# Nanobody variants against a KTSC domain-containing protein

The target is a KTSC domain-containing protein from Hyphomicrobiales.

Target sequence: MADLLPEIEHSPLCGRVTRDDETVDVQIYRMANDDASWSLEVTDADGGSTVWTELFDTDQAAYAEFFRTLESEGIACFRQAPADAHLH

Starting nanobody, numbered sequentially rather than by an antibody scheme: DVQLVESGGGLVQPGGSLRLSCAASGFTFSIAEMSWFRQAPGKEREFIGAIVVASGIPYYAVSEKGRFTISRDNSKNTLYLQMNSLRPEDTAVYYCAAADKPNKRLNRYHWDYWGQGTLVTVSS

All structures and outcomes are computed rather than measured, with each effect drawn from a comparison of predicted interfaces.

## CDR3 along the target strand and adjoining loops

Step 1 introduces Lys101Leu into the starting binder, the initial template (the best design so far). With this mutation, the binder is predicted to hold the target about as firmly. Neither residue makes a stable target contact. The pose shifts: binder Glu33 meets target Thr53, and binder Ala54 and Ser55 meet target Leu55, while binder Tyr59, Val62 and Asn103 lose packing contacts. The template is kept.

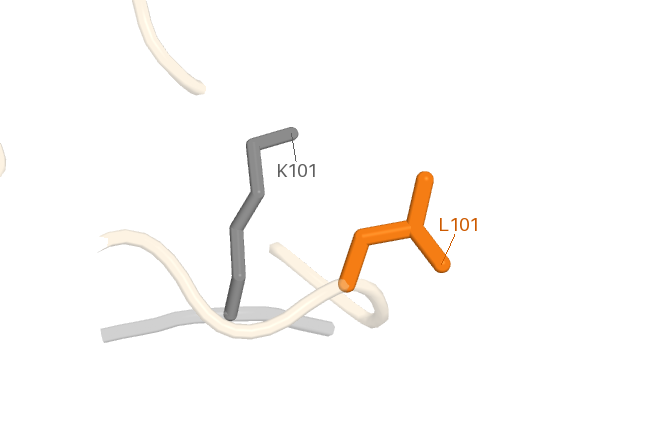
Lys101Leu with the old binder laid onto the new pose, the old side chain gray and the new orange; target residues, otherwise blue, are too distant to be drawn. In every panel, a dashed line is a polar contact in that particular model; the discussion ignores those that don't recur across predictions.

When step 2 makes Lys104Asn, predicted binding drops sharply. Lysine forms backbone hydrogen bonds with target Thr53 and a salt bridge with target Glu65. The variant cannot be placed reliably, so the loss of a long, positive side chain is only a plausible cause.

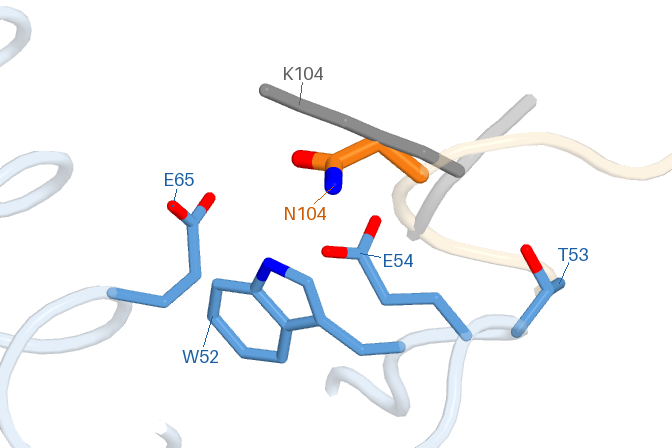
Lys104Asn with target Trp52, Thr53, Glu54 and Glu65.

The binder with Leu106Glu, in step 3, is expected to bind far less avidly than the template. Leucine pairs its backbone with target Val51 and rests against target Thr53. No dependable pose emerges for the variant, perhaps because a carboxylate is costly to bury against this strand.

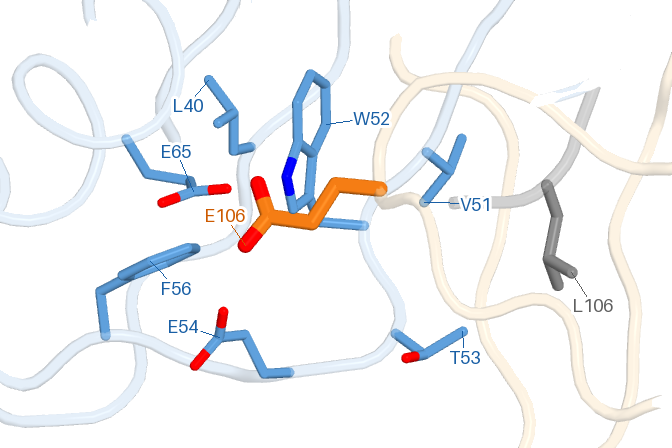
Leu106Glu laid onto the earlier pose, near target Val51, Trp52 and Thr53.

The net result of Tyr109Asp, in step 4, is much poorer predicted binding. Tyrosine lies against target Arg79, Gln80 and Ala81, where a helix gives way to a loop. A short, charged aspartate probably cannot cover that surface, although the variant's placement is uncertain.

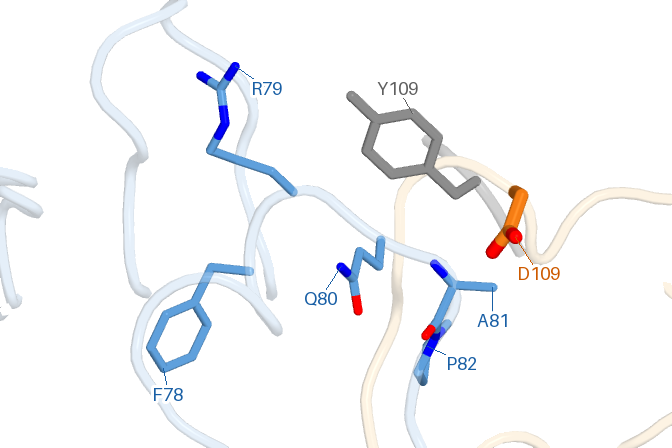
Tyr109Asp laid onto the earlier pose, near target Arg79, Gln80 and Ala81.

Step 5 combines Arg105Met and Asn107Glu, which together appear to be a large loss for modelled binding. Binder Arg105 packs against target Thr50, Trp52 and Pro82 and forms a salt bridge with target Glu73. Binder Asn107 contacts target Thr50 and Pro82 and hydrogen-bonds to the backbone of target Gln80. The variant has no reliable pose, and the two effects cannot be separated.

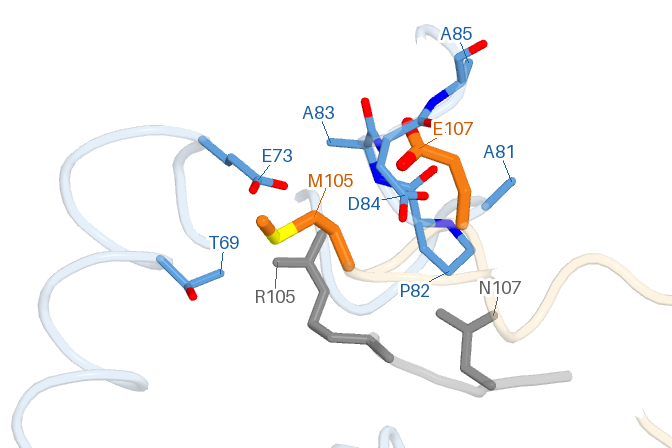
Arg105Met and Asn107Glu laid onto the earlier pose, near target Thr69, Glu73 and Pro82.

Per the model, Lys101Gln with Arg105Ser, in step 6, probably impairs recognition severely. Binder Lys101 has no lasting contact to lose, whereas serine lacks the reach and charge that arginine uses at position 105. The complex is too uncertain to show new contacts.

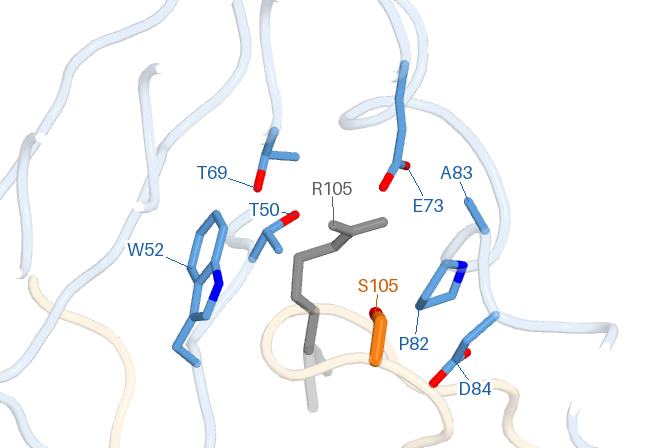
Arg105Ser from the double mutant, laid onto the earlier pose near target Thr50, Trp52, Glu73 and Pro82.

With Arg105Ser alone, in step 7, the binder is predicted to hold the target far less firmly, again without a trustworthy pose. This mutation is therefore enough to account for the previous result. Arginine seems to suit the site because its long side chain can lie along target Trp52 while reaching target Glu73.

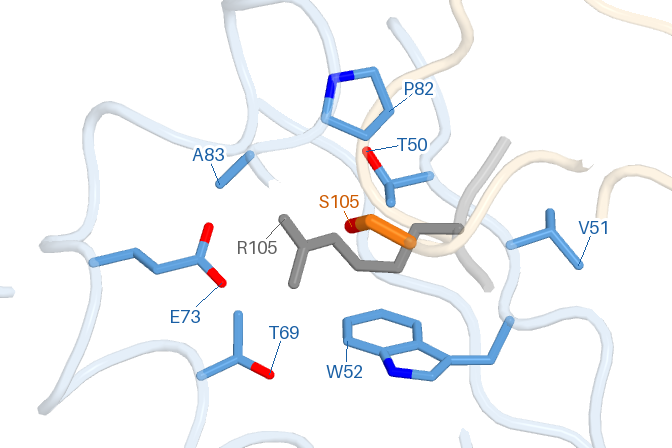
Arg105Ser laid onto the earlier pose, near target Thr50, Trp52, Glu73 and Pro82.

When step 8 makes Pro102Ser, predicted binding goes up, and this variant becomes the template. Proline only grazes target Asp84 and Leu87, and serine has no stable contact. The pose shifts, bringing binder Glu33 onto target Thr53 and binder Ala54 and Ser55 onto target Leu55, at the expense of packing by binder Tyr59, Val62 and Asn103. The same exchange brings no benefit in step 1, so these contacts do not explain the gain. Removing proline's backbone constraint may let CDR3 settle better.

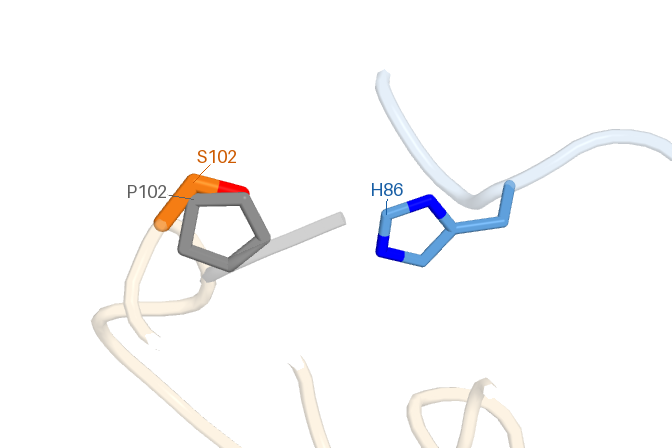
Pro102Ser with target His86.

## CDR2 and the base of CDR3

The binder with Ile57Glu, in step 9, is expected to bind far less avidly than the new template. In CDR2, isoleucine covers a largely nonpolar patch formed by target Ile8, Tyr29, Arg30 and Met31. Glutamate makes no steady contact, the pose moves, and the packing by binder Glu33, Ala54 and Ser55 disappears. Isoleucine probably acts as a hydrophobic anchor.

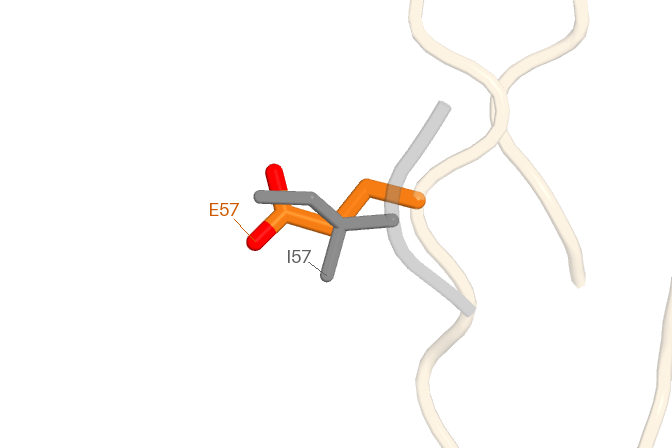
Ile57Glu with the old binder laid onto the new pose and no target residue close enough to draw.

For Trp111Leu with Asp112Gln, in step 10, the overall prediction is much poorer binding. Neither position engages the target steadily, before or after. Nevertheless, the pose shifts, binder Ala32 replaces Glu33 against target Thr53, and binder Asn107 loses its contacts with target Thr50 and Gln80. One or both original residues may support the shape of CDR3.

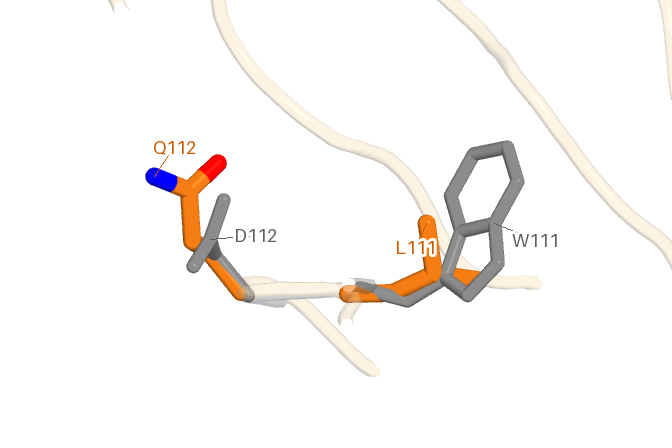
Trp111Leu and Asp112Gln with the old binder laid onto the new pose and no target residue close enough to draw.

## The centre of CDR3

Step 11 pairs Leu106Tyr with Asn107Ser, which amounts to a large loss for computed binding. The template's hydrogen bonds from these positions to the backbones of target Val51 and Gln80 are gone. Tyrosine only brushes target Thr50, Val51 and Thr53, and serine makes glancing contact with target Ser49, Thr50 and Gln80. Added bulk at one position or shorter reach at the other could underlie the accompanying shift in pose.

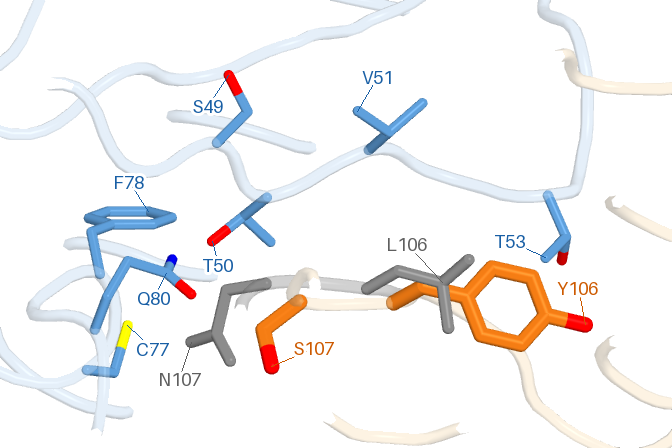
Leu106Tyr and Asn107Ser with target Thr50, Val51, Thr53 and Gln80.

According to the model, Asn103Ala with Lys104Asn, in step 12, probably impairs recognition. Both positions keep their backbone hydrogen bonds to target Thr53. The lysine's salt bridge, made with target Glu54 in this template, is lost, as are the contacts of binder Asn107. A need for positive charge at position 104 would agree with step 2, although this pair does not isolate it.

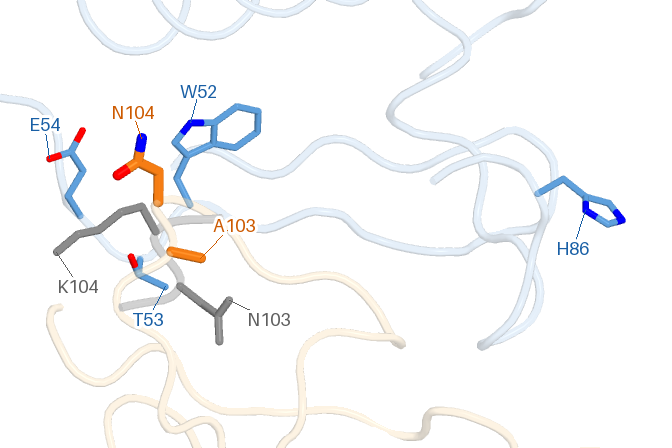
Asn103Ala and Lys104Asn with target Trp52, Thr53, Glu54 and His86.

With Asn107His, in step 13, the binder is predicted to hold the target less firmly. Histidine stays against target Thr50 and gives up the hydrogen bond to the backbone of target Gln80. Instead, it packs against Gln80 and hydrogen-bonds to that side chain and to the backbone of target Cys77. These contacts do not readily explain the decline, but the smaller amide may fit with less strain.

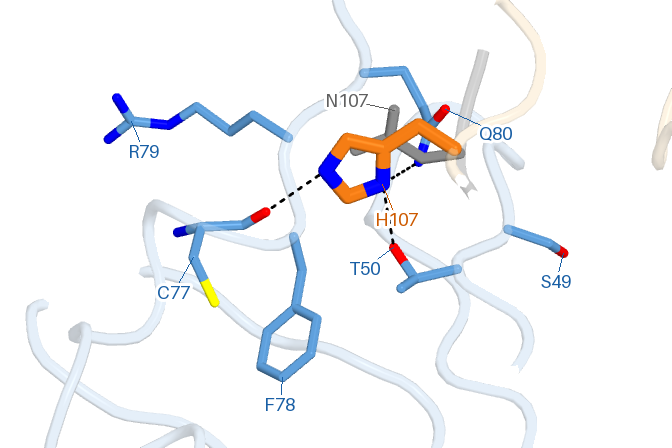
Asn107His with target Thr50, Cys77 and Gln80.

When step 14 makes Asn103Arg, predicted binding goes down. The backbone hydrogen bond to target Thr53 survives. Binder Lys104 gains a salt bridge with target Glu65 but approaches the like charge of target Arg68, and binder Asn107 loses its contacts. The cost appears to be indirect, arising from how the loop sits.

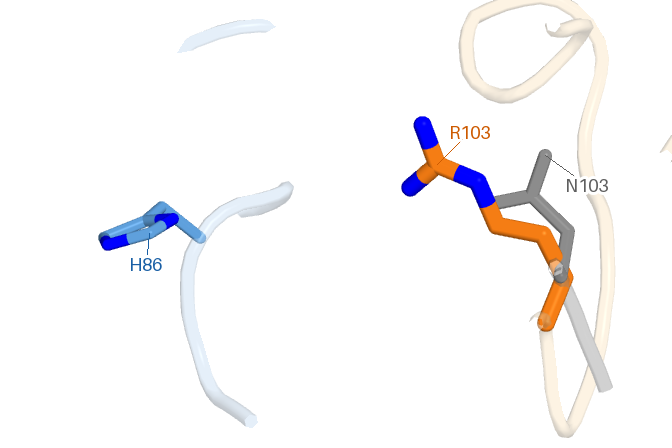
Asn103Arg with target His86.

The binder with Leu106Phe, in step 15, is expected to bind far less avidly than the template. Phenylalanine retains the backbone pairing with target Val51 and the packing against target Thr53, where binder Ala32 replaces Glu33. Binder Tyr59 reaches target Ser49, binder Lys104 bridges to target Glu65, and binder Asn107 loses its contacts. The ring may be too bulky, though the contacts alone do not account for so large a drop.

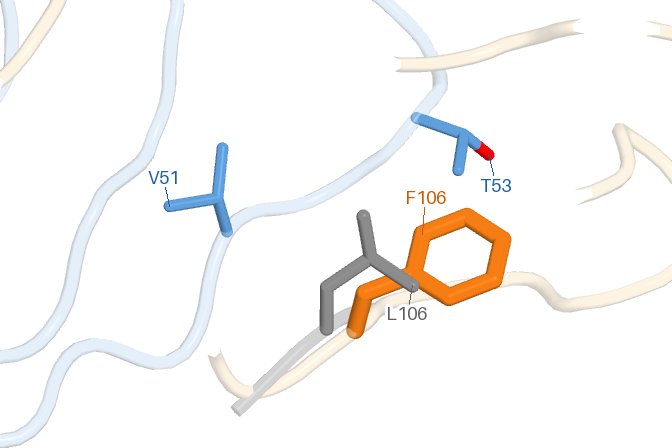
Leu106Phe with target Val51 and Thr53.

The net result of Asn103Arg with Leu106Ile, in step 16, is essentially unchanged predicted binding, and the template stays. Both positions keep their contacts. The changes elsewhere match those in step 15, so losing the contacts of binder Asn107 is not always costly. Since Asn103Arg alone is unfavorable, isoleucine appears to compensate, perhaps because a compact, beta-branched residue suits strand pairing.

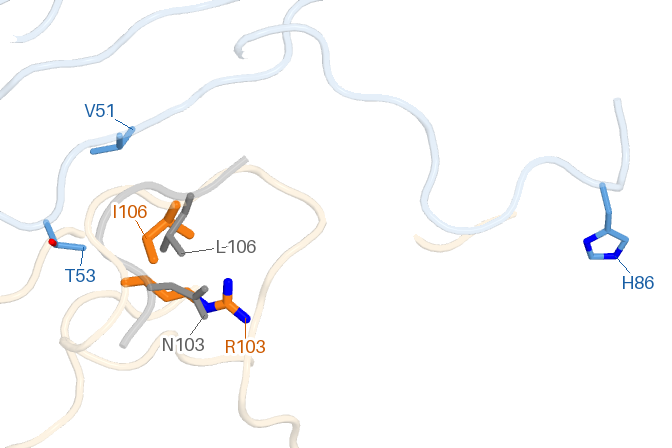
Asn103Arg and Leu106Ile with target Val51, Thr53 and His86.

## The paired strand and its flanking patches

Step 17 combines Ala54Tyr and Tyr109Trp, which reads as a large loss for predicted binding. In the template, binder Ala54 rests on target Leu55, and binder Tyr109 on target Gln80 and Ala81. Either enlarged side chain might crowd its site, but the variant yields no credible pose to distinguish them.

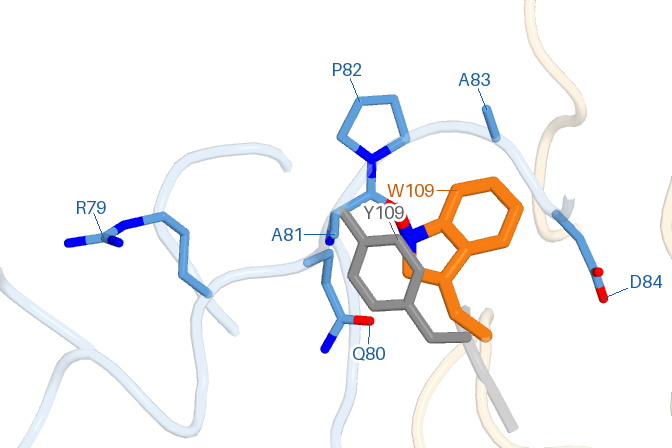
Tyr109Trp with target Arg79, Gln80, Ala81 and Pro82.

Per the model, Ile57Arg with Tyr109Asp, in step 18, probably impairs recognition severely. Charged residues replace the side chains that cover the patch around target Tyr29 and the loop at target Gln80 and Ala81, and the binder's position becomes uncertain. The result agrees with steps 4 and 9, but the separate effect of Ile57Arg is unknown.

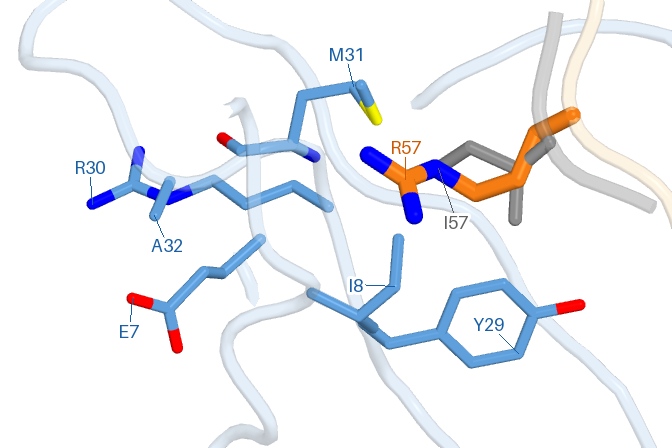
Ile57Arg laid onto the earlier pose, near target Ile8, Tyr29, Arg30 and Met31.

With Leu106Val and His110Ser, in step 19, the binder is predicted to hold the target far more firmly, and both mutations enter the template. Valine keeps the backbone pairing with target Val51 but no longer packs against target Thr53. Serine only skims target Pro82, on which histidine rests in the previous template. Binder Ala32 now meets target Thr53 and binder Tyr59 meets target Ser49, although binder Lys104 nears the positive target Arg68. A benefit from beta-branching would fit step 16, but neither mutation is tested alone.

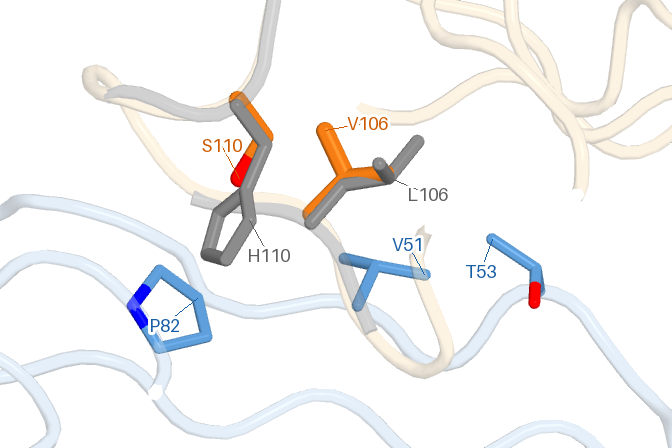
Leu106Val and His110Ser with target Val51, Thr53 and Pro82.

## The interface as a whole

The best design in the series carries Pro102Ser, Leu106Val and His110Ser. Its predicted binding is far better than that of the start, and its interface is modelled with confidence.

Final sequence: DVQLVESGGGLVQPGGSLRLSCAASGFTFSIAEMSWFRQAPGKEREFIGAIVVASGIPYYAVSEKGRFTISRDNSKNTLYLQMNSLRPEDTAVYYCAAADKSNKRVNRYSWDYWGQGTLVTVSS

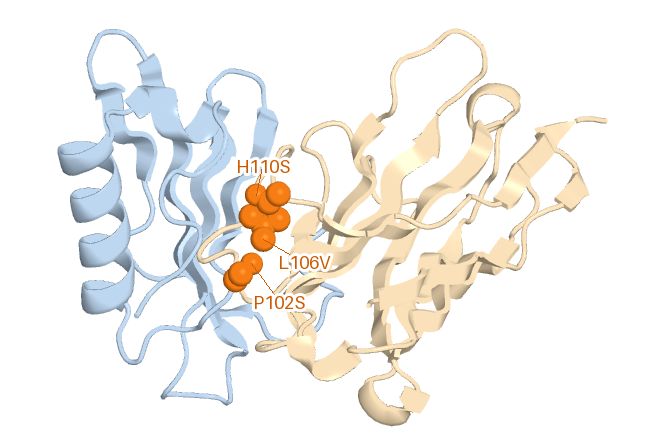
The whole final complex, with the target pale blue, the binder pale orange and the side chains that differ from the start as orange spheres.

The predictions favor a CDR3 that pairs its backbone with target Val51 and Thr53 through binder positions 106 and 104. Position 106 appears to suit an aliphatic side chain, possibly best when beta-branched. Long, positive residues complement the target's acids: binder Lys104 with target Glu65 or Glu54, binder Arg105 with target Glu73, and the untested binder Arg108 with target Asp44. On the flanks, the favored designs keep hydrophobic Ile57 on the patch around target Tyr29, and Asn107 and Tyr109 against target Gln80. Serine is preferred to proline at binder position 102, and serine at 110 is favored in combination with valine at 106.

The predictions argue against acidic residues at binder positions 57, 106 and 109, aromatic rings at 106, histidine at 107, arginine alone at 103, and removal of the positive charge at 104 or 105. They also disfavor enlarging binder positions 54 and 109 together, or jointly replacing binder Trp111 and Asp112, even though those two make no steady contact with the target.